A nanobody against a gammaproteobacterial cytoplasmic protein

The target was a cytoplasmic protein from Gammaproteobacteria, or possibly one domain of it. All structures and binding outcomes described here came from computation, not from measurement.

Target sequence: MTSKISEIYRYSSQHRTLLQQSERCGCFYCLETFAYSEIEDWCDNEQTAICPYCGIDAVLGSAAVEEFSPELLQAMQAVYFG

The starting binder was a 115-residue nanobody: EVQLVESGGGLVQTGDSLRLSCAASGSTSGISIMAWFRQAPGKQRELVARVTRDGDTRYADFAKVRFTISRDTAKQTVYLQMSSLRPEDTAVYYCAVFTSYGPYWGQGTQVTVSS

This is the structural model for those sequences.
Amino acid sequence: MTSKISEIYRYSSQHRTLLQQSERCGCFYCLETFAYSEIEDWCDNEQTAICPYCGIDAVLGSAAVEEFSPELLQAMQAVYFG
Amino acid sequence: EVQLVESGGGLVQTGDSLRLSCAASGSTSGISIMAWFRQAPGKQRELVARVTRDGDTRYADFAKVRFTISRDTAKQTVYLQMSSLRPEDTAVYYCAVFTSYGPYWGQGTQVTVSS
Repeated sequence: MTSKISEIYRYSSQHRTLLQQSERCGCFYCLETFAYSEIEDWCDNEQTAICPYCGIDAVLGSAAVEEFSPELLQAMQAVYFG
Repeated sequence: EVQLVESGGGLVQTGDSLRLSCAASGSTSGISIMAWFRQAPGKQRELVARVTRDGDTRYADFAKVRFTISRDTAKQTVYLQMSSLRPEDTAVYYCAVFTSYGPYWGQGTQVTVSS
């Protein structure tokens, strides 16, 4: 379980193309979800999203996982921010 | 691949100021965002402020007036200037970055504000 979350974490940076393919994006610090079009700020040469709600680069796109869910974001929050 | 070392914490009185420092070393060329978080006993870590490589800043509401984040990219160091400290600012303050391999956290520096 922990190793699977750590592999998912790798999709939280340099991921603009993956986010463009995602129906939903979510932040695993503040737990808000949003569409790609709501993302206004980027870092890492415009390739890593900054959450439009909290300003942290902890964004995951639904295309990165088979089951994108509030439970996944909460699990990642607990592991990385707990 | 990134090591973060905080310093500058201590015991101070209400109304005092402190300046925290965090030096990053290792594979630092790809760091775009450096942040300060804090964690009081029994609470979750909460964002205080973050700064981008270009100098854009964002603050939590409680920090907007009293705290200033800044970054010296040449030294790979981020600072948090805290003014008008209050007992509710008592916490361990952590420096953080996030990369493809995980978040990297410093060890934390204790700030204790007595009345």

Residues are numbered sequentially along each chain, not by an antibody scheme. The target's site combined three helical aromatics, Tyr9, Tyr80 and Phe81, with loops carrying Ser13, Tyr29, Cys43, Asp44, Thr48, Ile50 through Ile56, and Asp57. The nanobody met it with all three CDR loops and with framework residues Phe37, Leu47 and Trp105. Each variant was made from, and compared with, the working design, meaning the best one so far.

The first variant changed the binder's Ser32 to Ile in CDR1 and Thr99 to Trp in CDR3, which weakened predicted binding. Ser32 had rested against the target's Cys43, and the backbone of Thr99 had hydrogen-bonded to the target's Tyr9. The variant could not be placed reliably on the target, and neither substitution could be blamed alone.

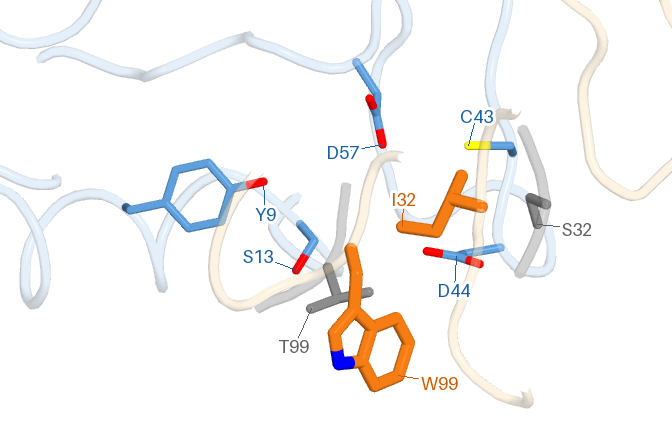
Ser32 to Ile and Thr99 to Trp, with old side chains gray, new ones orange, and target residues including Tyr9 and Cys43 blue. Each close-up shows one of several predicted models, with close polar atoms joined by dashes; a bond that most other predictions lack is treated as absent in the text.

Arg50 to Thr was examined in CDR2, and modelled binding was essentially unaffected. The arginine had lain against the target's Gly55 and Ile56 and hydrogen-bonded to the Gly55 backbone. Threonine only grazed them, and the binder's Arg58 also lost its contacts with the target's Tyr53 and Cys54. These interactions appeared dispensable, but with no gain, Arg50 stayed.

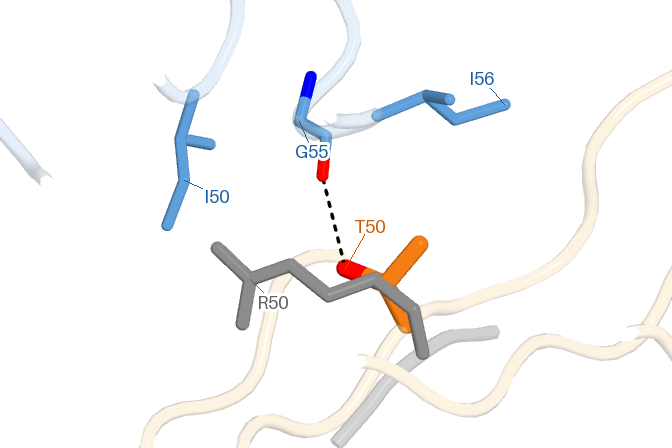
Arg50 to Thr, with the target's Ile50, Gly55 and Ile56.

With Arg50 changed to Gly, the binder was predicted to bind less readily, and no dependable pose emerged. Since threonine had been tolerated, the lost hydrogen bond was an unlikely explanation. Removing the side chain altogether may have left a gap or loosened the binder's backbone.

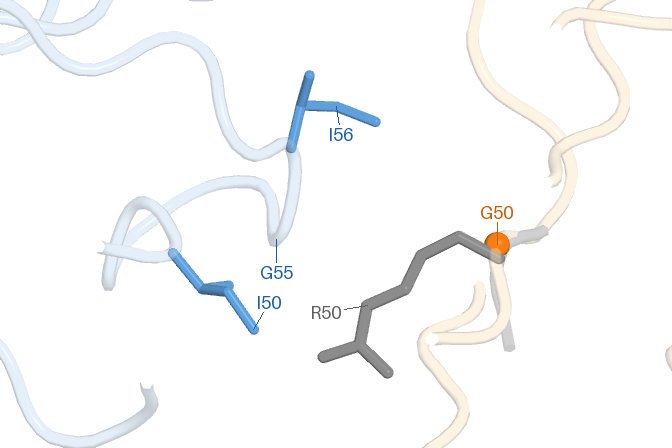
Arg50 to Gly, with the target's Ile50, Gly55 and Ile56.

Ser100 to Asp in CDR3 weakened computed binding. The serine had only brushed the target's Tyr9, Arg10 and Ser13, and the variant had no well-defined pose. An acid near Arg10 might have seemed attractive, and such light contacts did not explain the loss.

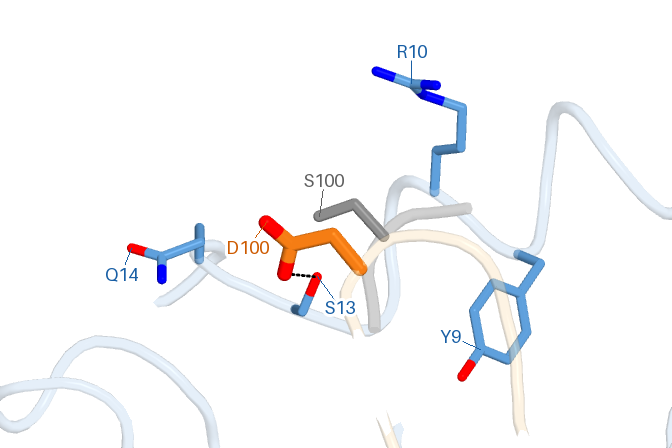
Ser100 to Asp, with the target's Tyr9, Arg10, Ser13 and Gln14.

Ile33 to Leu in CDR1 and Phe98 to Thr in CDR3 were examined together, and predicted binding was greatly enhanced. Ile33 had touched the target's Ile50 and Asp57, whereas leucine lay against Ile56 and Asp57. Phe98 had covered the target's Ile56, Asp57 and Phe81, whereas threonine touched only Asp57 and hydrogen-bonded to it. A hydroxyl plausibly suited that carboxylate better than an aromatic ring did, although this variant could not divide the credit. Both substitutions entered the working design.

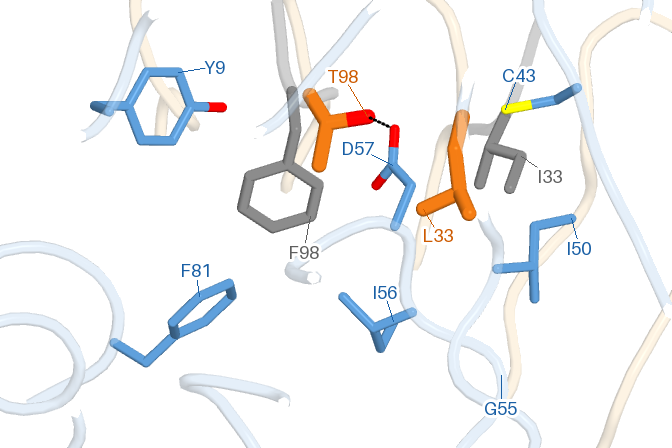
Ile33 to Leu and Phe98 to Thr, with target residues including Ile50, Ile56, Asp57 and Phe81.

Carrying Thr52 to Tyr in CDR2 along with Thr98 to Ile, the binder was expected to bind far less readily. Thr52 had made only marginal contact with the target's Ile50, and isoleucine at 98 lacked the hydroxyl that had bonded to Asp57. No credible pose was found, so that loss could not be separated from possible crowding by the tyrosine.

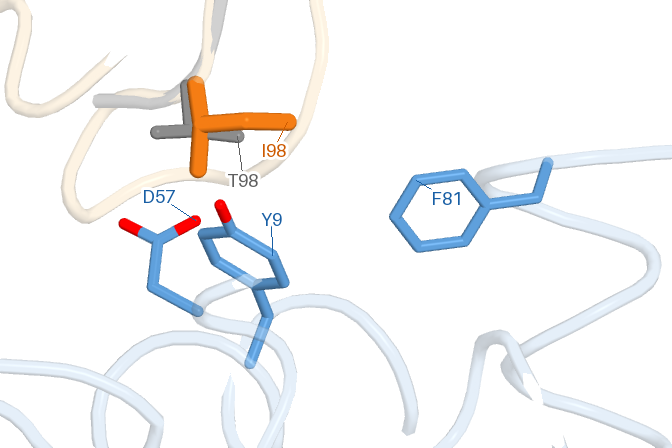
Thr98 to Ile, laid onto the earlier design's pose, with the target's Tyr9, Asp57 and Phe81.

Ser32 to Ala weakened modelled binding. In the working design, the serine now hydrogen-bonded to the target's Asp44, while alanine merely skimmed Cys43, Asp44 and Asp57. This suggested that the acidic patch favored a hydrogen-bond donor at binder position 32.

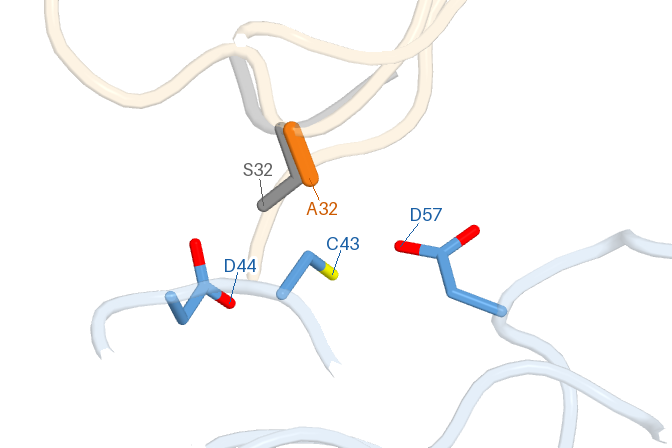
Ser32 to Ala, with the target's Cys43, Asp44 and Asp57.

The next variant took Pro103 to Thr in CDR3, and computed binding was sharply diminished. The proline had nestled against the target's Tyr9 and Tyr80, and without it the binder's placement became uncertain. Proline packs well on aromatic rings and restrains the backbone, and either property may have mattered.

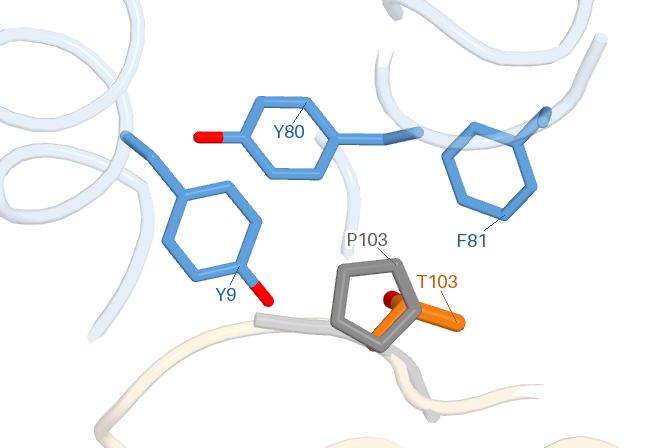
Pro103 to Thr, laid onto the earlier design's pose, with the target's Tyr9, Tyr80 and Phe81.

With Tyr101 changed to Arg in CDR3, the binder was predicted to bind less readily. Both side chains made only glancing contact with the target's Tyr9, so the contacts offered no explanation. Repulsion from the target's nearby Arg10 was one possibility.

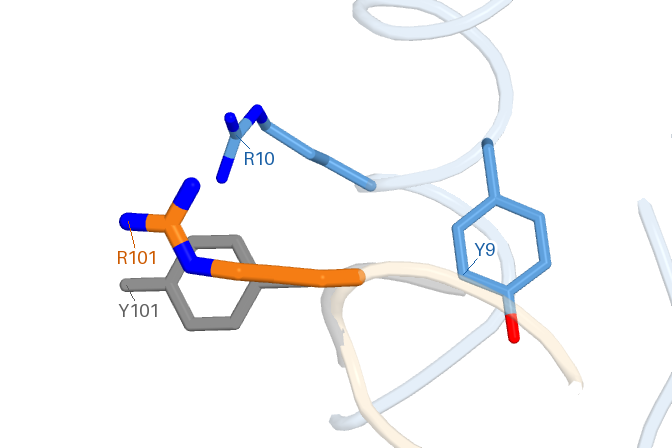
Tyr101 to Arg, with the target's Tyr9 and Arg10.

Arg53 to Glu in CDR2 strengthened predicted binding. The arginine had held no consistent contact, whereas glutamate packed against the target's Cys43 and hydrogen-bonded to the backbone of Asp44. It also brought a negative charge close to that aspartate, a cost the new contacts apparently outweighed. Glu53 joined the working design.

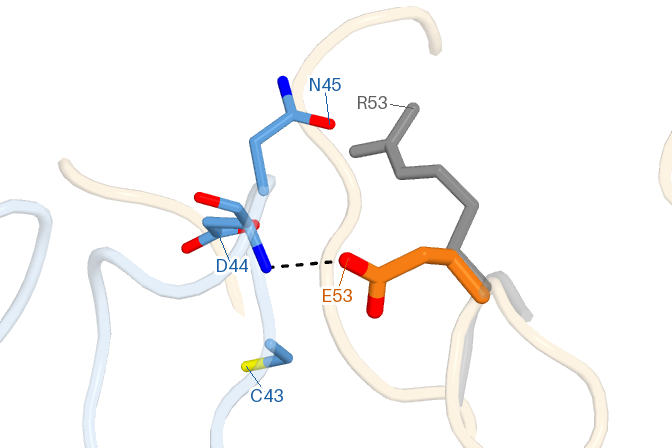
Arg53 to Glu, with the target's Cys43, Asp44 and Asn45.

When Tyr101 to Phe was examined, modelled binding was about the same. Phenylalanine grazed the target's Tyr9 just as tyrosine had, so the hydroxyl seemed unimportant. Taken with the arginine variant, this suggested that an uncharged ring suited the position. Tyr101 was retained.

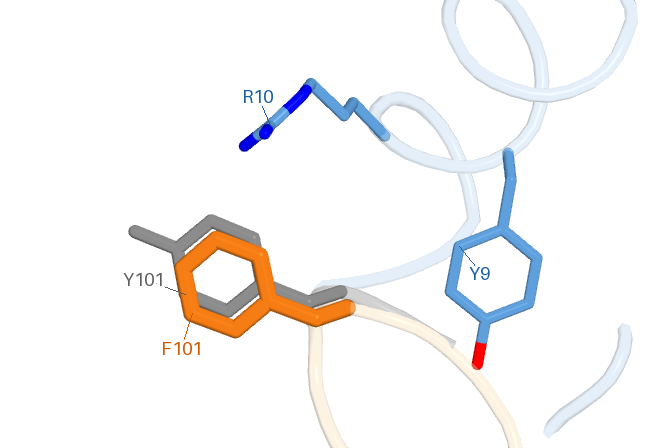
Tyr101 to Phe, with the target's Tyr9 and Arg10.

With Thr98 returned to Phe, the binder was expected to bind less readily. The ring regained the target's Ile56 and Phe81 but could not hydrogen-bond to Asp57. The binder's Ser32 switched its hydrogen bond from Asp44 to Asp57, and its Phe37 gained contact with Ile56. This reversal isolated the value of Thr98 and suggested that pairing with Asp57 counted for more than the extra hydrophobic contact.

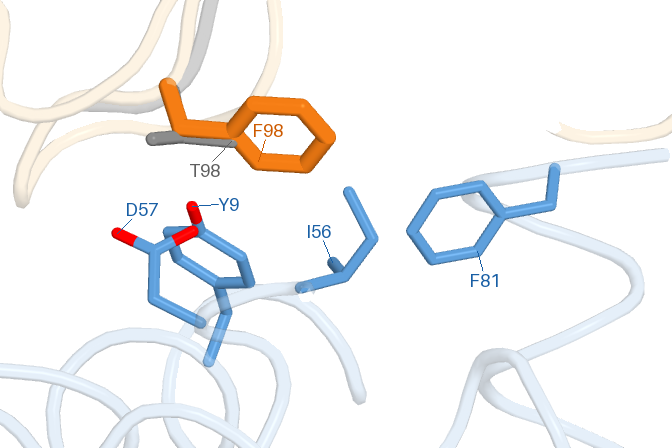
Thr98 to Phe, with the target's Tyr9, Ile56, Asp57 and Phe81.

Leu33 to Val greatly weakened computed binding. Valine still touched the target's Asp57 but no longer reached Ile56, and the binder's Phe37 lost its packing against the target's Phe81. The shorter side chain probably left the hydrophobic center of the interface poorly filled.

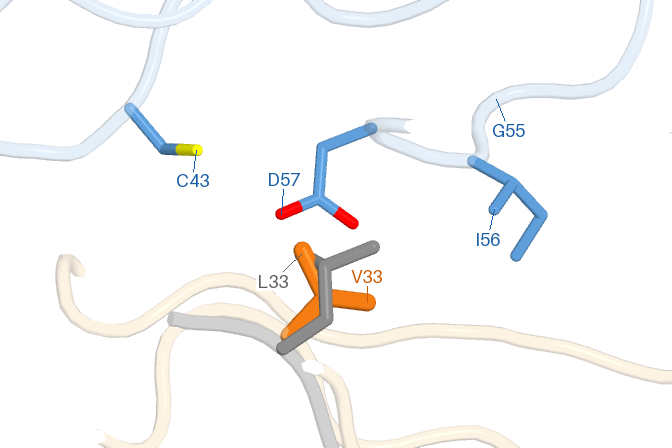
Leu33 to Val, with the target's Cys43, Gly55, Ile56 and Asp57.

Ser32 to Asp and Thr98 to Ala were examined as a pair, and predicted binding was severely diminished. The variant lacked both hydroxyls that had bonded to the target's Asp44 and Asp57, and it yielded no trustworthy pose. The new carboxylate may also have been repelled by those acids, but the two effects could not be disentangled.

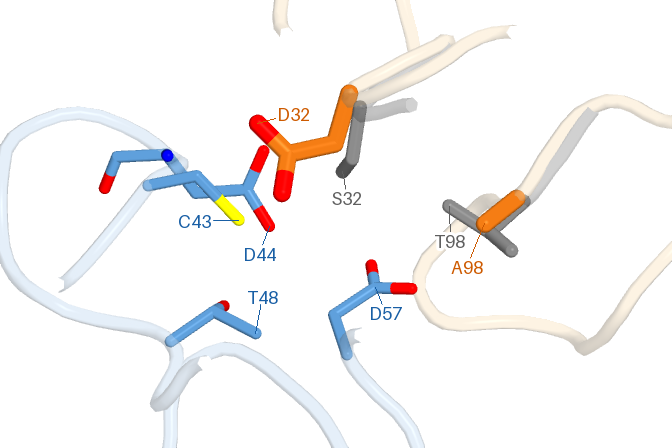
Ser32 to Asp and Thr98 to Ala, laid onto the earlier design's pose, with the target's Cys43, Asp44, Thr48 and Asp57.

With Ser32 changed to Arg, the binder was predicted to bind more readily. Serine had offered one hydrogen bond to the target's Asp44. Arginine formed salt bridges with both Asp44 and Asp57 and packed along Cys43, Asp44 and Thr48. Its reach and positive charge evidently complemented the two acids, and it was carried forward.

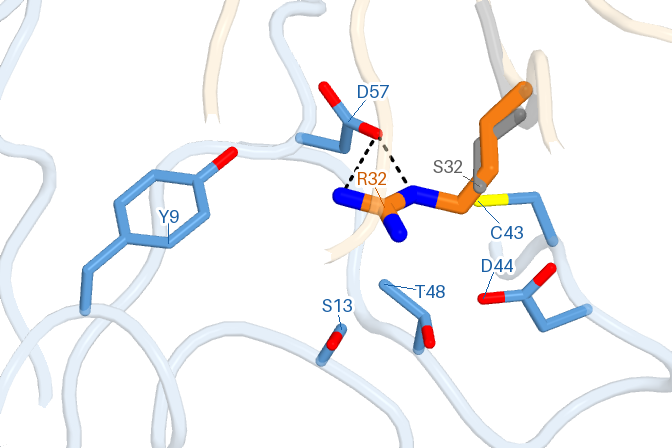
Ser32 to Arg, with target residues including Cys43, Asp44, Thr48 and Asp57.

Leu33 to Tyr greatly weakened modelled binding. Leucine had fitted against the target's Ile56 and Asp57, but the tyrosine variant could not be positioned with confidence. With valine apparently too short and tyrosine perhaps too bulky, the space seemed to accept only a narrow range of shapes.

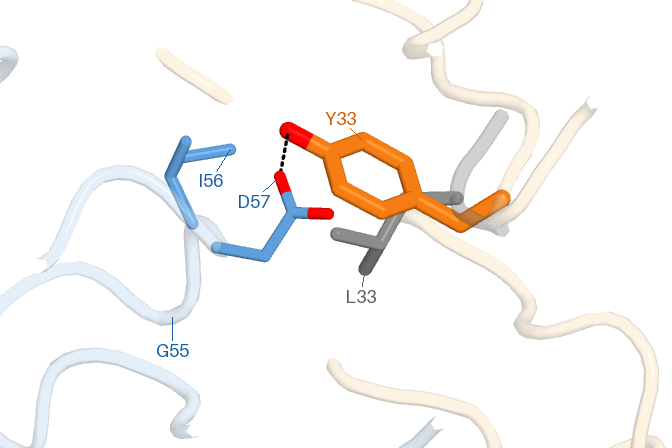
Leu33 to Tyr, with the target's Gly55, Ile56 and Asp57.

The best design overall carried Ser32 to Arg, Ile33 to Leu, Arg53 to Glu and Phe98 to Thr. It was predicted to bind far better than the starting nanobody, with a confidently modelled interface.

Final sequence: EVQLVESGGGLVQTGDSLRLSCAASGSTSGIRLMAWFRQAPGKQRELVARVTEDGDTRYADFAKVRFTISRDTAKQTVYLQMSSLRPEDTAVYYCAVTTSYGPYWGQGTQVTVSS

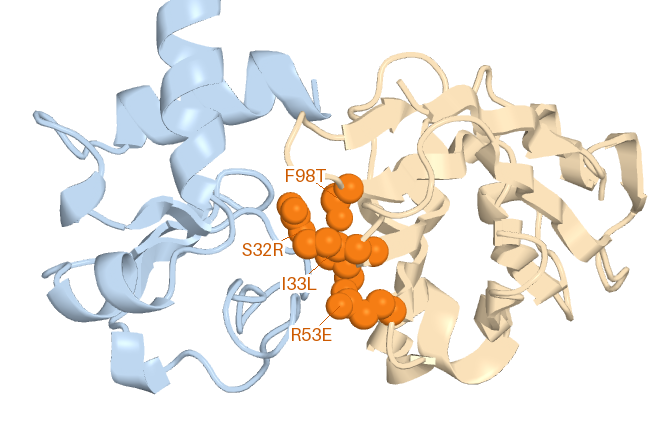
The whole final complex, with the target pale blue, the binder pale orange, and side chains that differ from the start as orange spheres.

The predictions favored a binder that answered the target's Asp44 and Asp57 with a long cation at position 32 and a small hydroxyl side chain at 98. They favored leucine at 33 against the target's Ile56, and proline at 103 against its Tyr9 and Tyr80. Glutamate was preferred to arginine at 53, although its contacts were not evident in the final interface. The binder's Phe37, Leu47 and Trp105, never varied, packed against the target's Tyr29, Ile56 and Phe81, while the backbone of Thr99 bonded to Tyr9.

Binder position 50 tolerated arginine or threonine, and 101 either tyrosine or phenylalanine. The predictions argued against alanine at 32, valine or tyrosine at 33, glycine at 50, phenylalanine at 98, aspartate at 100, arginine at 101 and threonine at 103. Overall, they favored charge and hydrogen bonding at the target's two aspartates, with closely fitted nonpolar side chains beside them.